# Side-chain swaps in a minibinder against an RsmB/NOP-type methyltransferase

Target, from a Tylenchina SAM-dependent MTase RsmB/NOP-type domain-containing protein: MPNVKRVVYSTCSVYEQENEGVVQEVLAEDWVKEKYELVDPMPSWKSRGKDGYEFSSLCLRADPKVDLTTGFFVALFQNKNV

Starting minibinder, 91 residues: QIYLVKVETIDKNTRIYIYKASFKNKNGNIVTVPVIVIVKRRPGGPYFLQAIIVDLDDDDDDDDNELFIILVLKIFIFIIILTEKSLKKLQ

The two are predicted to dock like this:
Amino acid sequence: MPNVKRVVYSTCSVYEQENEGVVQEVLAEDWVKEKYELVDPMPSWKSRGKDGYEFSSLCLRADPKVDLTTGFFVALFQNKNV
Amino acid sequence: QIYLVKVETIDKNTRIYIYKASFKNKNGNIVTVPVIVIVKRRPGGPYFLQAIIVDLDDDDDDDDNELFIILVLKIFIFIIILTEKSLKKLQ
Repeated sequence: MPNVKRVVYSTCSVYEQENEGVVQEVLAEDWVKEKYELVDPMPSWKSRGKDGYEFSSLCLRADPKVDLTTGFFVALFQNKNV
Repeated sequence: QIYLVKVETIDKNTRIYIYKASFKNKNGNIVTVPVIVIVKRRPGGPYFLQAIIVDLDDDDDDDDNELFIILVLKIFIFIIILTEKSLKKLQ
């Protein structure tokens, strides 16, 4: 069976509870931390996650200066062993 | 090519859409990835979408995260449009 290489978590939300909060909860699981790490999904992307999390710079968000009727959030989990 | 595989209503606030998306990789082979979309309704508020896209290890590409993310963004925009049309029906 092939191993999982990468998992993307993405939302259309501006809210921490639905974005960084979920990532934090996932990373709190020891088995997740053993197998996966959060990585920068797109180094050229300027807008990042909200301050207050050690991984904030590794998450993408829509530019806060843009119309926020629909939010945007991306986090990339990379398998350490592939 | 994105197609819906299954829709499962968990409760009045949560519905899960399972899609499969098929694309050619850089070697010309067709790769199919599962896309799990969870639509949640906030208490007293609007709904939001969570998407989980799983990439399986099929070769050892050395530096394609940014290209993969561009693809994921295209998929996500398309899925938002499709799912929101489905949800804009009254109730």

The binder's fourth strand pairs with the target's backbone from Lys5 to Cys12. Its first helix lies across target Val8, Pro41, Met42, Phe72 and Leu76, while a loop reaches target Tyr15 and Glu18. All structures and binding effects described here are computed, not measured in a laboratory.

Each step modifies the current lead, meaning the best design so far, and is compared with it.

## Step 1. How does Asp55Glu affect binding?

Result: The swap is predicted to be severely damaging and is dropped. Asp55 forms backbone hydrogen bonds with target Lys5 and Arg6, plus a salt bridge to that arginine. Glutamate keeps the charge, yet the binder can no longer be placed reliably, suggesting that side-chain length matters here.

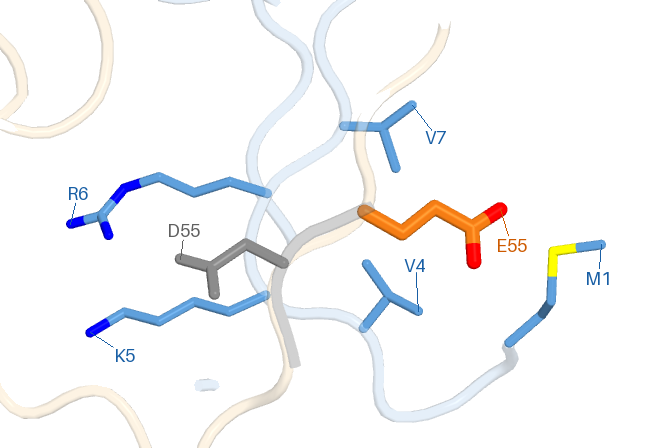
Asp55Glu, with the old side chain gray, the new one orange, and target Met1, Val4, Lys5, Arg6 and Val7 blue. These views use one predicted model apiece and draw its polar contacts as dashes; only those that persist from model to model count as bonds in the text.

## Step 2. What does Arg42Ser do?

Result: The variant comes out far behind in the prediction and is discarded. From its loop, Arg42 rests against target Tyr15 and forms a salt bridge with target Glu18. Serine has neither the reach nor the charge, which may explain why no dependable binding arrangement emerges.

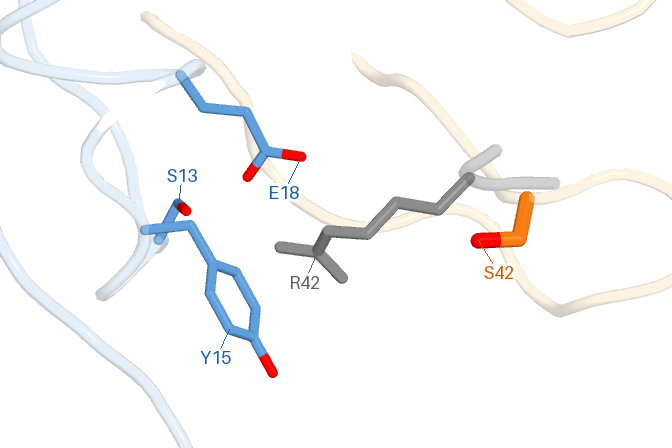
Arg42Ser laid onto the earlier design's pose, beside target Ser13, Tyr15 and Glu18.

## Step 3. How does Ile70Val fare?

Result: It is predicted to be tolerated, without displacing the current lead. Either side chain reaches from the helix to target Met42, so the extra carbon seems dispensable, although binder Phe76 loses contact with target Cys12.

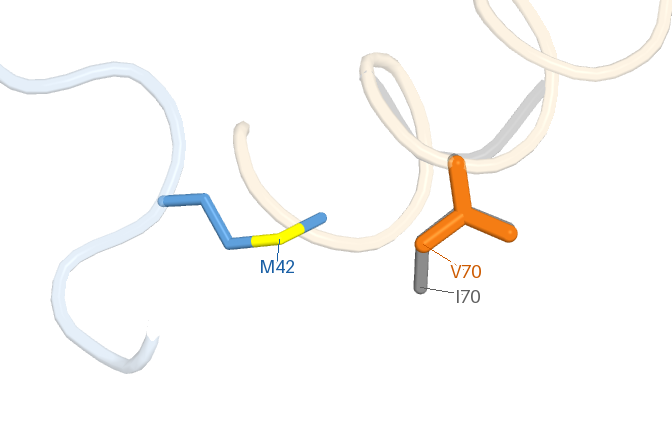
Ile70Val beside target Met42.

## Step 4. What follows from Phe76Asn?

Result: This swap is predicted to weaken binding greatly and is rejected. The binder's Phe76 ring covers target Ser10, Thr11 and Cys12. With asparagine the binder's placement becomes uncertain, perhaps because the small amide cannot span the gap from the helix.

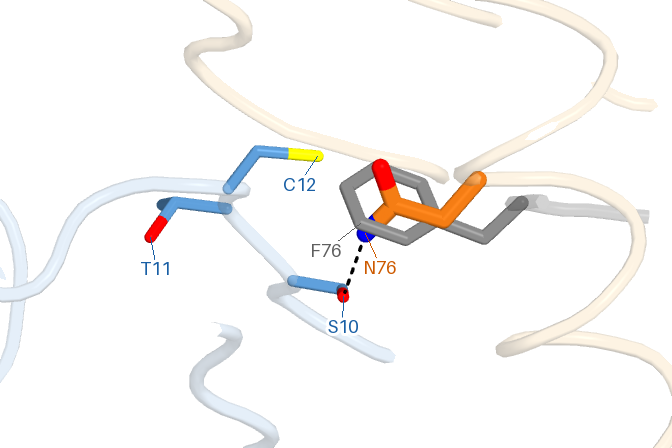
Phe76Asn beside target Ser10, Thr11 and Cys12.

## Step 5. What happens with Ala51Ile?

Result: The variant is predicted to bind much more tightly and becomes the current lead. Alanine offers target Ser10 only backbone hydrogen bonding. Isoleucine keeps that and presses its branched side chain against the serine, probably filling spare room. Binder Phe76 also gains target Phe72, while Gln50 and Ile53 lose packing against target Thr11 and Val8, respectively.

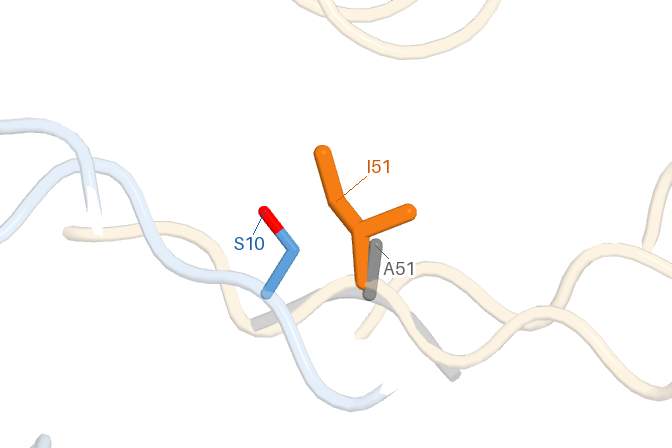
Ala51Ile beside target Ser10.

## Step 6. What is the effect of Asp57Ala?

Result: The prediction is about level, and Asp57 stays. Alanine preserves this loop's backbone bond to target Asn3 and its contacts with target Asn3 and Val82, so the carboxylate appears to add little.

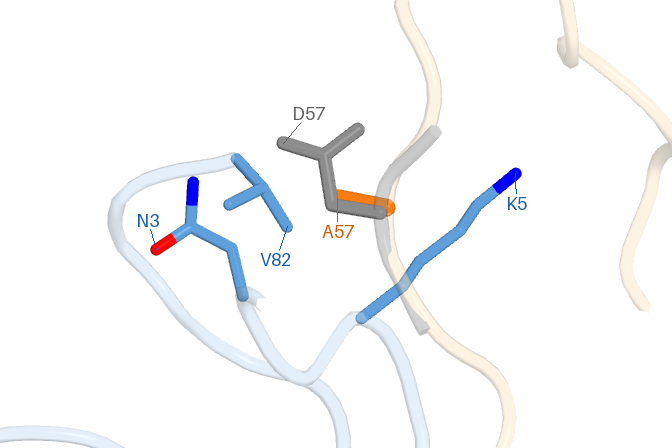
Asp57Ala beside target Asn3, Lys5 and Val82.

## Step 7. How does Ile53Phe compare?

Result: Predicted binding hardly changes, so the swap is not kept. The backbone bond to target Val8 persists, and the ring adds hydrophobic contact with that valine. Binder Ile51, however, trades packing for further backbone hydrogen bonding at target Ser10, possibly offsetting the gain.

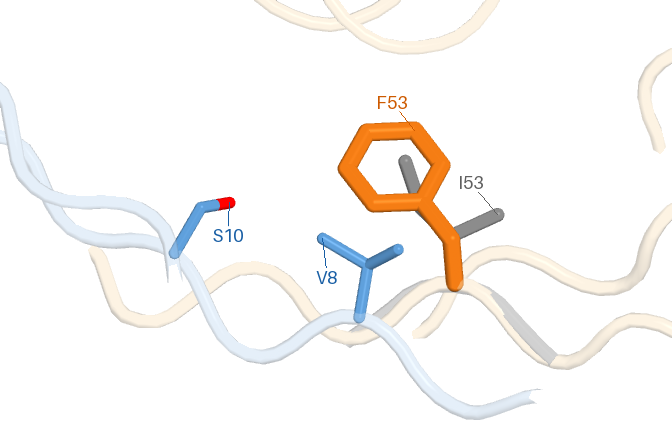
Ile53Phe beside target Val8 and Ser10.

## Step 8. What does Gln50Ser change?

Result: The variant is predicted to bind far more weakly and is set aside. Gln50 lies against target Tyr9 and hydrogen-bonds to it, whereas serine seems too short to do either. Binder Ile51 also loses packing against target Ser10, and new contacts from Phe48 to target Thr11 and Ser13 do not compensate.

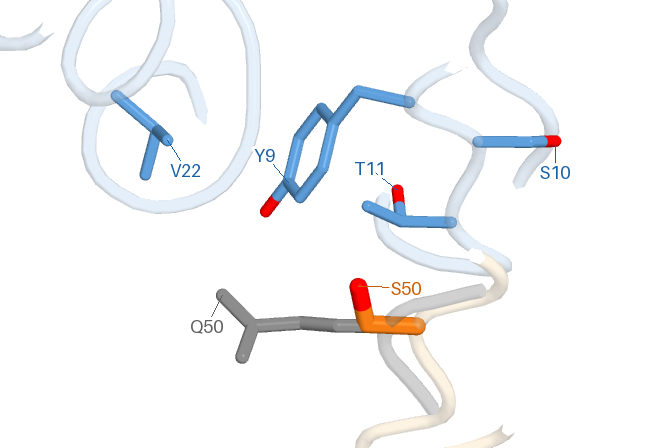
Gln50Ser beside target Tyr9, Ser10, Thr11 and Val22.

## Step 9. How does Phe76Arg fare?

Result: It is predicted to be advantageous and joins Ile51 in the current lead. Phenylalanine lies against target Ser10, Thr11, Cys12 and Phe72. Arginine retains the Phe72 contact and hydrogen-bonds to target Ser10 and the backbone of target Thr11 and Gly71. A long chain tipped with hydrogen-bond donors plausibly suits this partly polar patch, reaching where asparagine cannot.

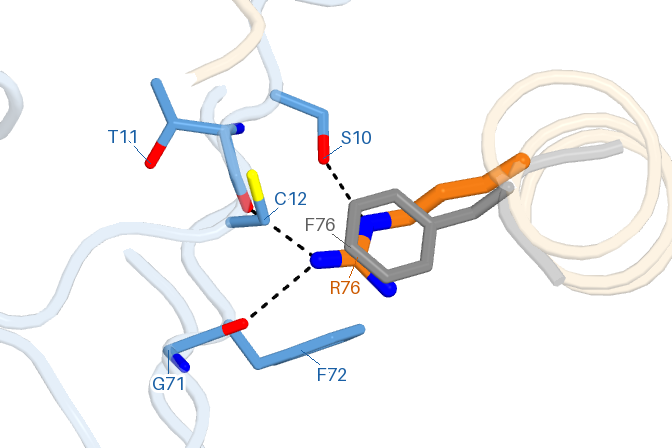
Phe76Arg beside target Ser10, Thr11, Cys12, Gly71 and Phe72.

## Step 10. What comes of Leu49Ile + Ile53Phe + Leu56Ala?

Result: The combination is predicted to be tolerated but brings no advance, and is left behind. Position 49 exchanges packing for backbone bonding at target Cys12, which binder Ile80 now touches, and Phe53 adds contact with target Val8. Meanwhile, Ala56 largely gives up leucine's hold on target Val4, and binder Arg76 loses its bond to target Gly71. Gains and losses may cancel.

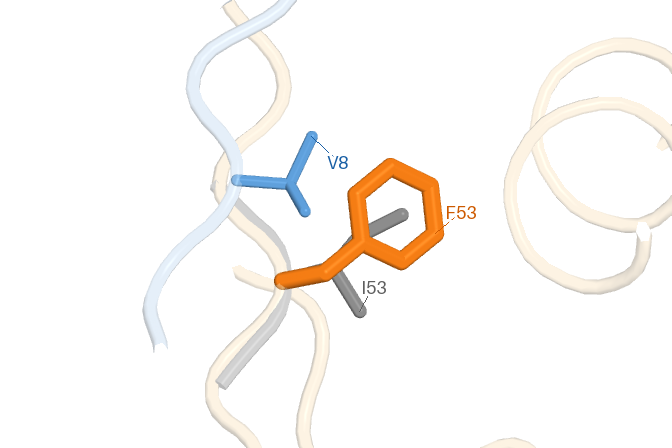
Ile53Phe, part of the combination, beside target Val8.

## Step 11. What about Ile51Val + Asp57Ser + Ile69Leu?

Result: This set comes out behind in the prediction and is dropped. Val51 keeps isoleucine's contacts with target Ser10, but Ser57 loses the backbone bond to target Asn3 and the contact with target Val82. Leu69 holds target Pro41 and Met42 while releasing target Leu76. This comparison alone cannot single out a cause.

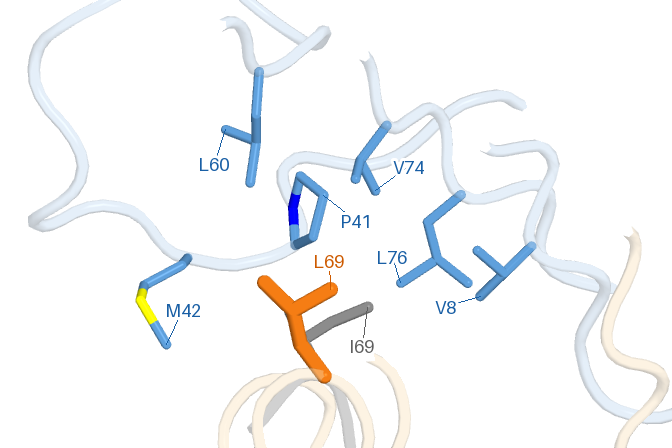
Ile69Leu, part of the combination, among target Val8, Pro41, Met42, Leu60, Val74 and Leu76.

## Step 12. What does Ile69Leu do alone?

Result: It is predicted to be roughly neutral, and Ile69 remains. Leucine stays against target Pro41 and Met42 and exchanges target Leu76 for Leu60, so this hydrophobic patch appears to accept either shape. The setback in step 11 probably involves the other swaps or their combination with this one.

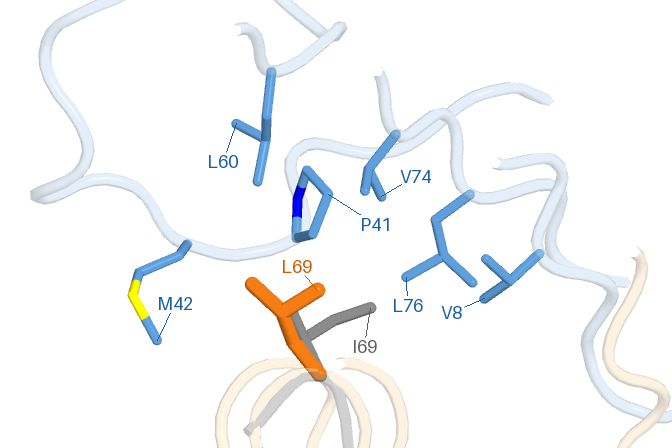
Ile69Leu among target Val8, Pro41, Met42, Leu60, Val74 and Leu76.

## Step 13. How does Asp57Ala behave with binder Arg76 present?

Result: The variant draws level in the prediction and is not adopted. Alanine keeps the backbone bond to target Asn3 and the contact with target Val82. It also settles against target Asn3 and Lys5, to no evident benefit.

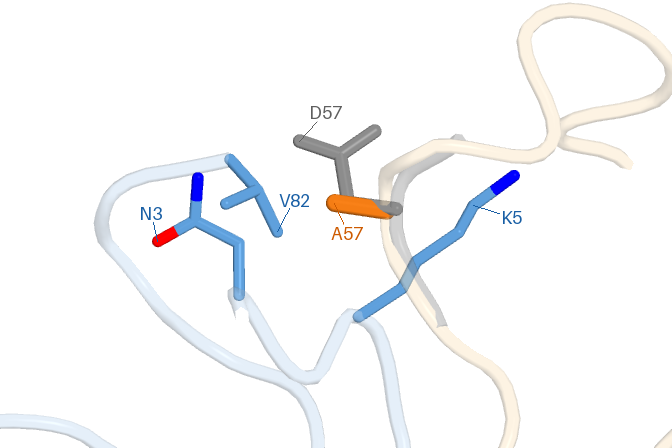
Asp57Ala beside target Asn3, Lys5 and Val82.

## Step 14. What happens with Asp62Tyr?

Result: Predicted binding is much the same, leaving the current lead in place. Asp62 only grazes target Lys5, while Tyr62 hydrogen-bonds to target Arg6 through its backbone. That bond needs no aromatic ring, suggesting a minor role for this loop side chain.

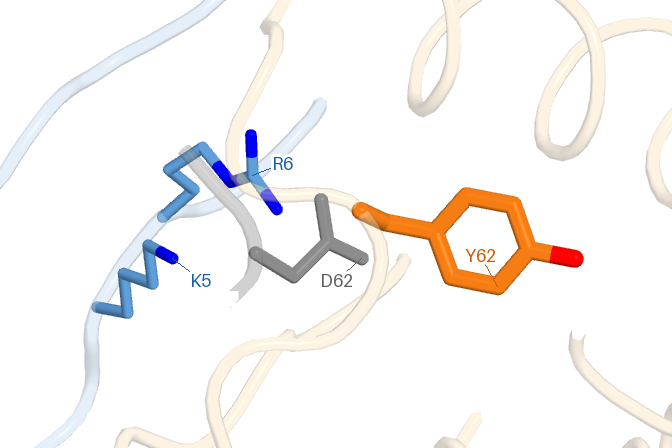
Asp62Tyr beside target Lys5 and Arg6.

## Step 15. How does Leu49Ile + Ile53Phe + Glu84Arg compare?

Result: Together these swaps are predicted to strengthen binding, and all enter the current lead. As in step 10, Ile49 gains backbone bonding to target Cys12, Ile80 touches that cysteine, and Phe53 leans on target Val8. Arg84 merely brushes target Cys12, where glutamate has no lasting contact.

This variant differs from that of step 10 in keeping Leu56 and adding Arg84. Either could account for the advantage, and the contacts do not settle which.

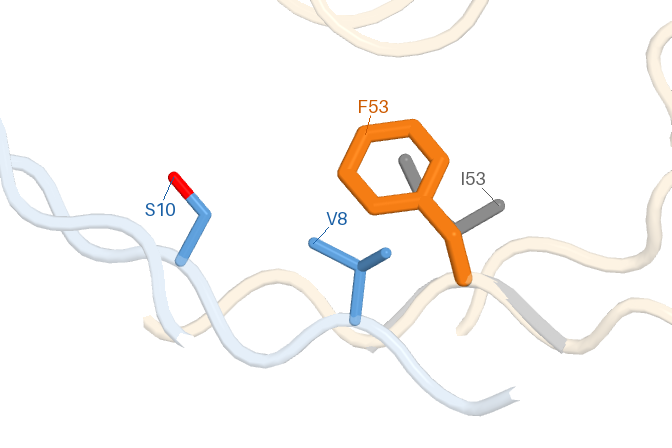
Ile53Phe, part of the combination, beside target Val8 and Ser10.

## Step 16. What follows from Arg42Ile + Asp61Gly + Ile69Ser?

Result: The set is predicted to be highly damaging and is discarded. Ile42 loses arginine's contact with target Tyr15 and its salt bridge to target Glu18. Small, polar Ser69 leaves the hydrophobic patch of target Pro41, Met42 and Leu76. Position 61 has no stable contact before or after, so the other swaps are likelier causes, though none is isolated.

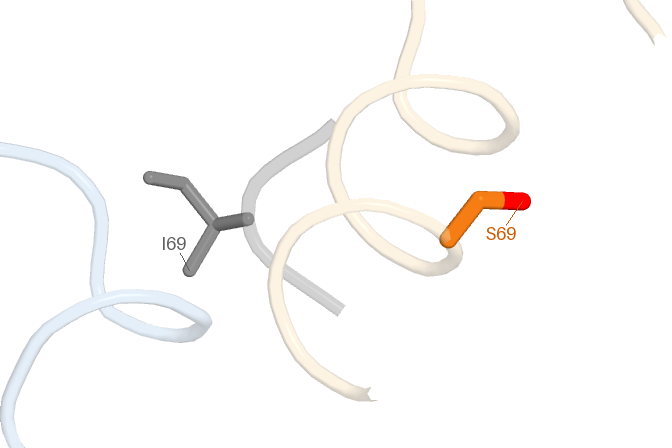
Ile69Ser, with the old binder laid onto the new pose and no target residue near enough to draw.

## Step 17. What does Asp57Ala do in the current lead?

Result: The swap is predicted to be tolerated, with no real gain, and is not carried forward. Asp57 now has no persistent target contact. Alanine restores the backbone bond to target Asn3 and touches target Asn3 and Lys5, while binder Asp55 loses packing against that lysine.

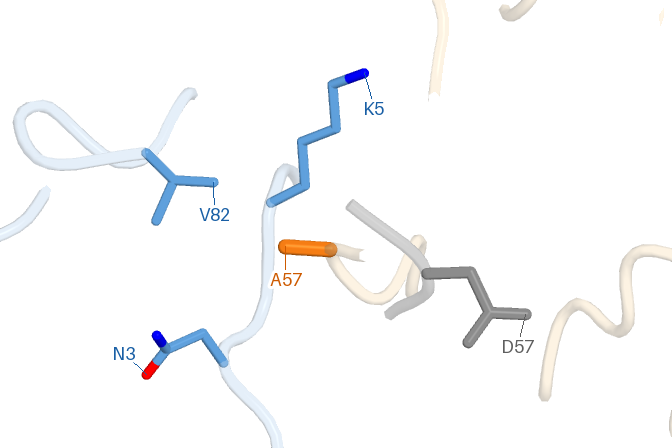
Asp57Ala beside target Asn3, Lys5 and Val82.

## Step 18. How does Ile51Thr + Asp55His + Ile70Ala fare?

Result: It falls far behind in the prediction and is rejected. Position 51 moves from target Ser10 to Tyr9. His55 meets target Val4 and Val7 instead of bonding to target Lys5 and Arg6, and Ala70 scarcely reaches target Met42.

Binder Ile52 and Val54 take over the backbone bonds to target Ser10 and Val8, suggesting that the strand has slipped by one residue. Binder Arg42 also loses its partners. No single swap can be blamed.

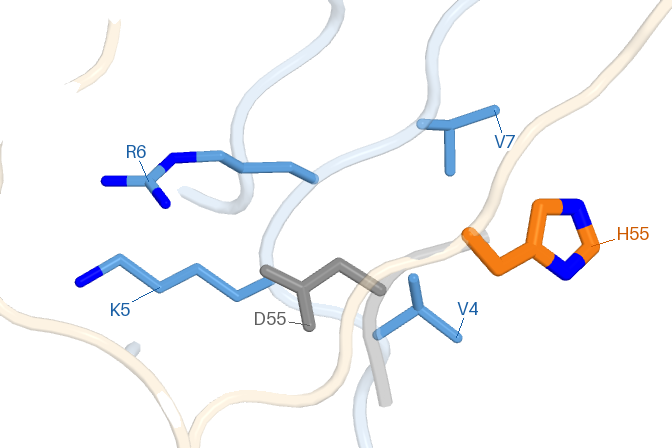
Asp55His, part of the combination, beside target Val4, Lys5, Arg6 and Val7.

## Step 19. What comes of Phe48Tyr + Ile51Leu + Asp55Ile?

Result: The variant is predicted to bind much more weakly and is dropped. Tyr48 loses phenylalanine's contacts with target Thr11, Ser13 and Glu18, and Leu51 shifts from target Ser10 to Tyr9. Ile55 touches target Val4, giving up aspartate's backbone bonds and salt bridge. The same strand slip appears as in step 18. Both sets replace Ile51 and Asp55, hinting that one or both help align the strand.

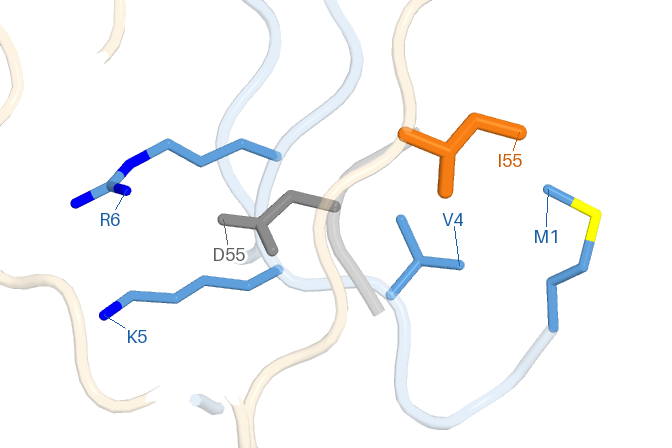
Asp55Ile, part of the combination, beside target Met1, Val4, Lys5 and Arg6.

## The final design

The best design comes from step 15 and carries Leu49Ile + Ala51Ile + Ile53Phe + Phe76Arg + Glu84Arg. It comes out far ahead of the start in the prediction, with a confidently modelled interface.

Final sequence: QIYLVKVETIDKNTRIYIYKASFKNKNGNIVTVPVIVIVKRRPGGPYFIQIIFVDLDDDDDDDDNELFIILVLKIRIFIIILTRKSLKKLQ

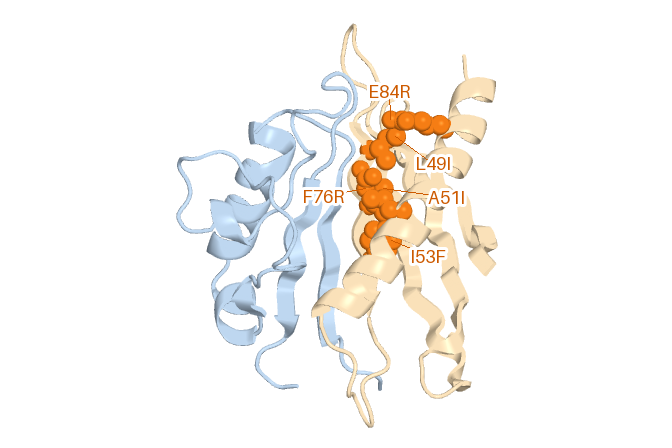
The final complex, with the target pale blue, the binder pale orange and side chains that differ from the start as orange spheres.

## What this target wants from a binder

The predictions favor a strand paired with target Lys5 through Cys12 and supported by well-fitted side chains. Binder position 51 does much better with isoleucine than alanine against target Ser10. Gln50 supplies a long polar side chain for target Tyr9. Near the ends of the pairing, short, acidic Asp55 meets target Arg6, and long, basic Arg42 meets target Glu18.

On the helix, the predictions favor reach and hydrogen-bond donors at position 76, where arginine surpasses phenylalanine. Aliphatic side chains suit the patch around target Met42: isoleucine or leucine at binder position 69, and isoleucine or valine at 70. Extra contacts from single swaps at binder positions 53, 57 and 62 make little difference.

The predictions argue against shortening binder residues 42, 50 or 76 to small polar side chains, lengthening Asp55 even with its charge intact, and combining swaps that shift the strand's alignment.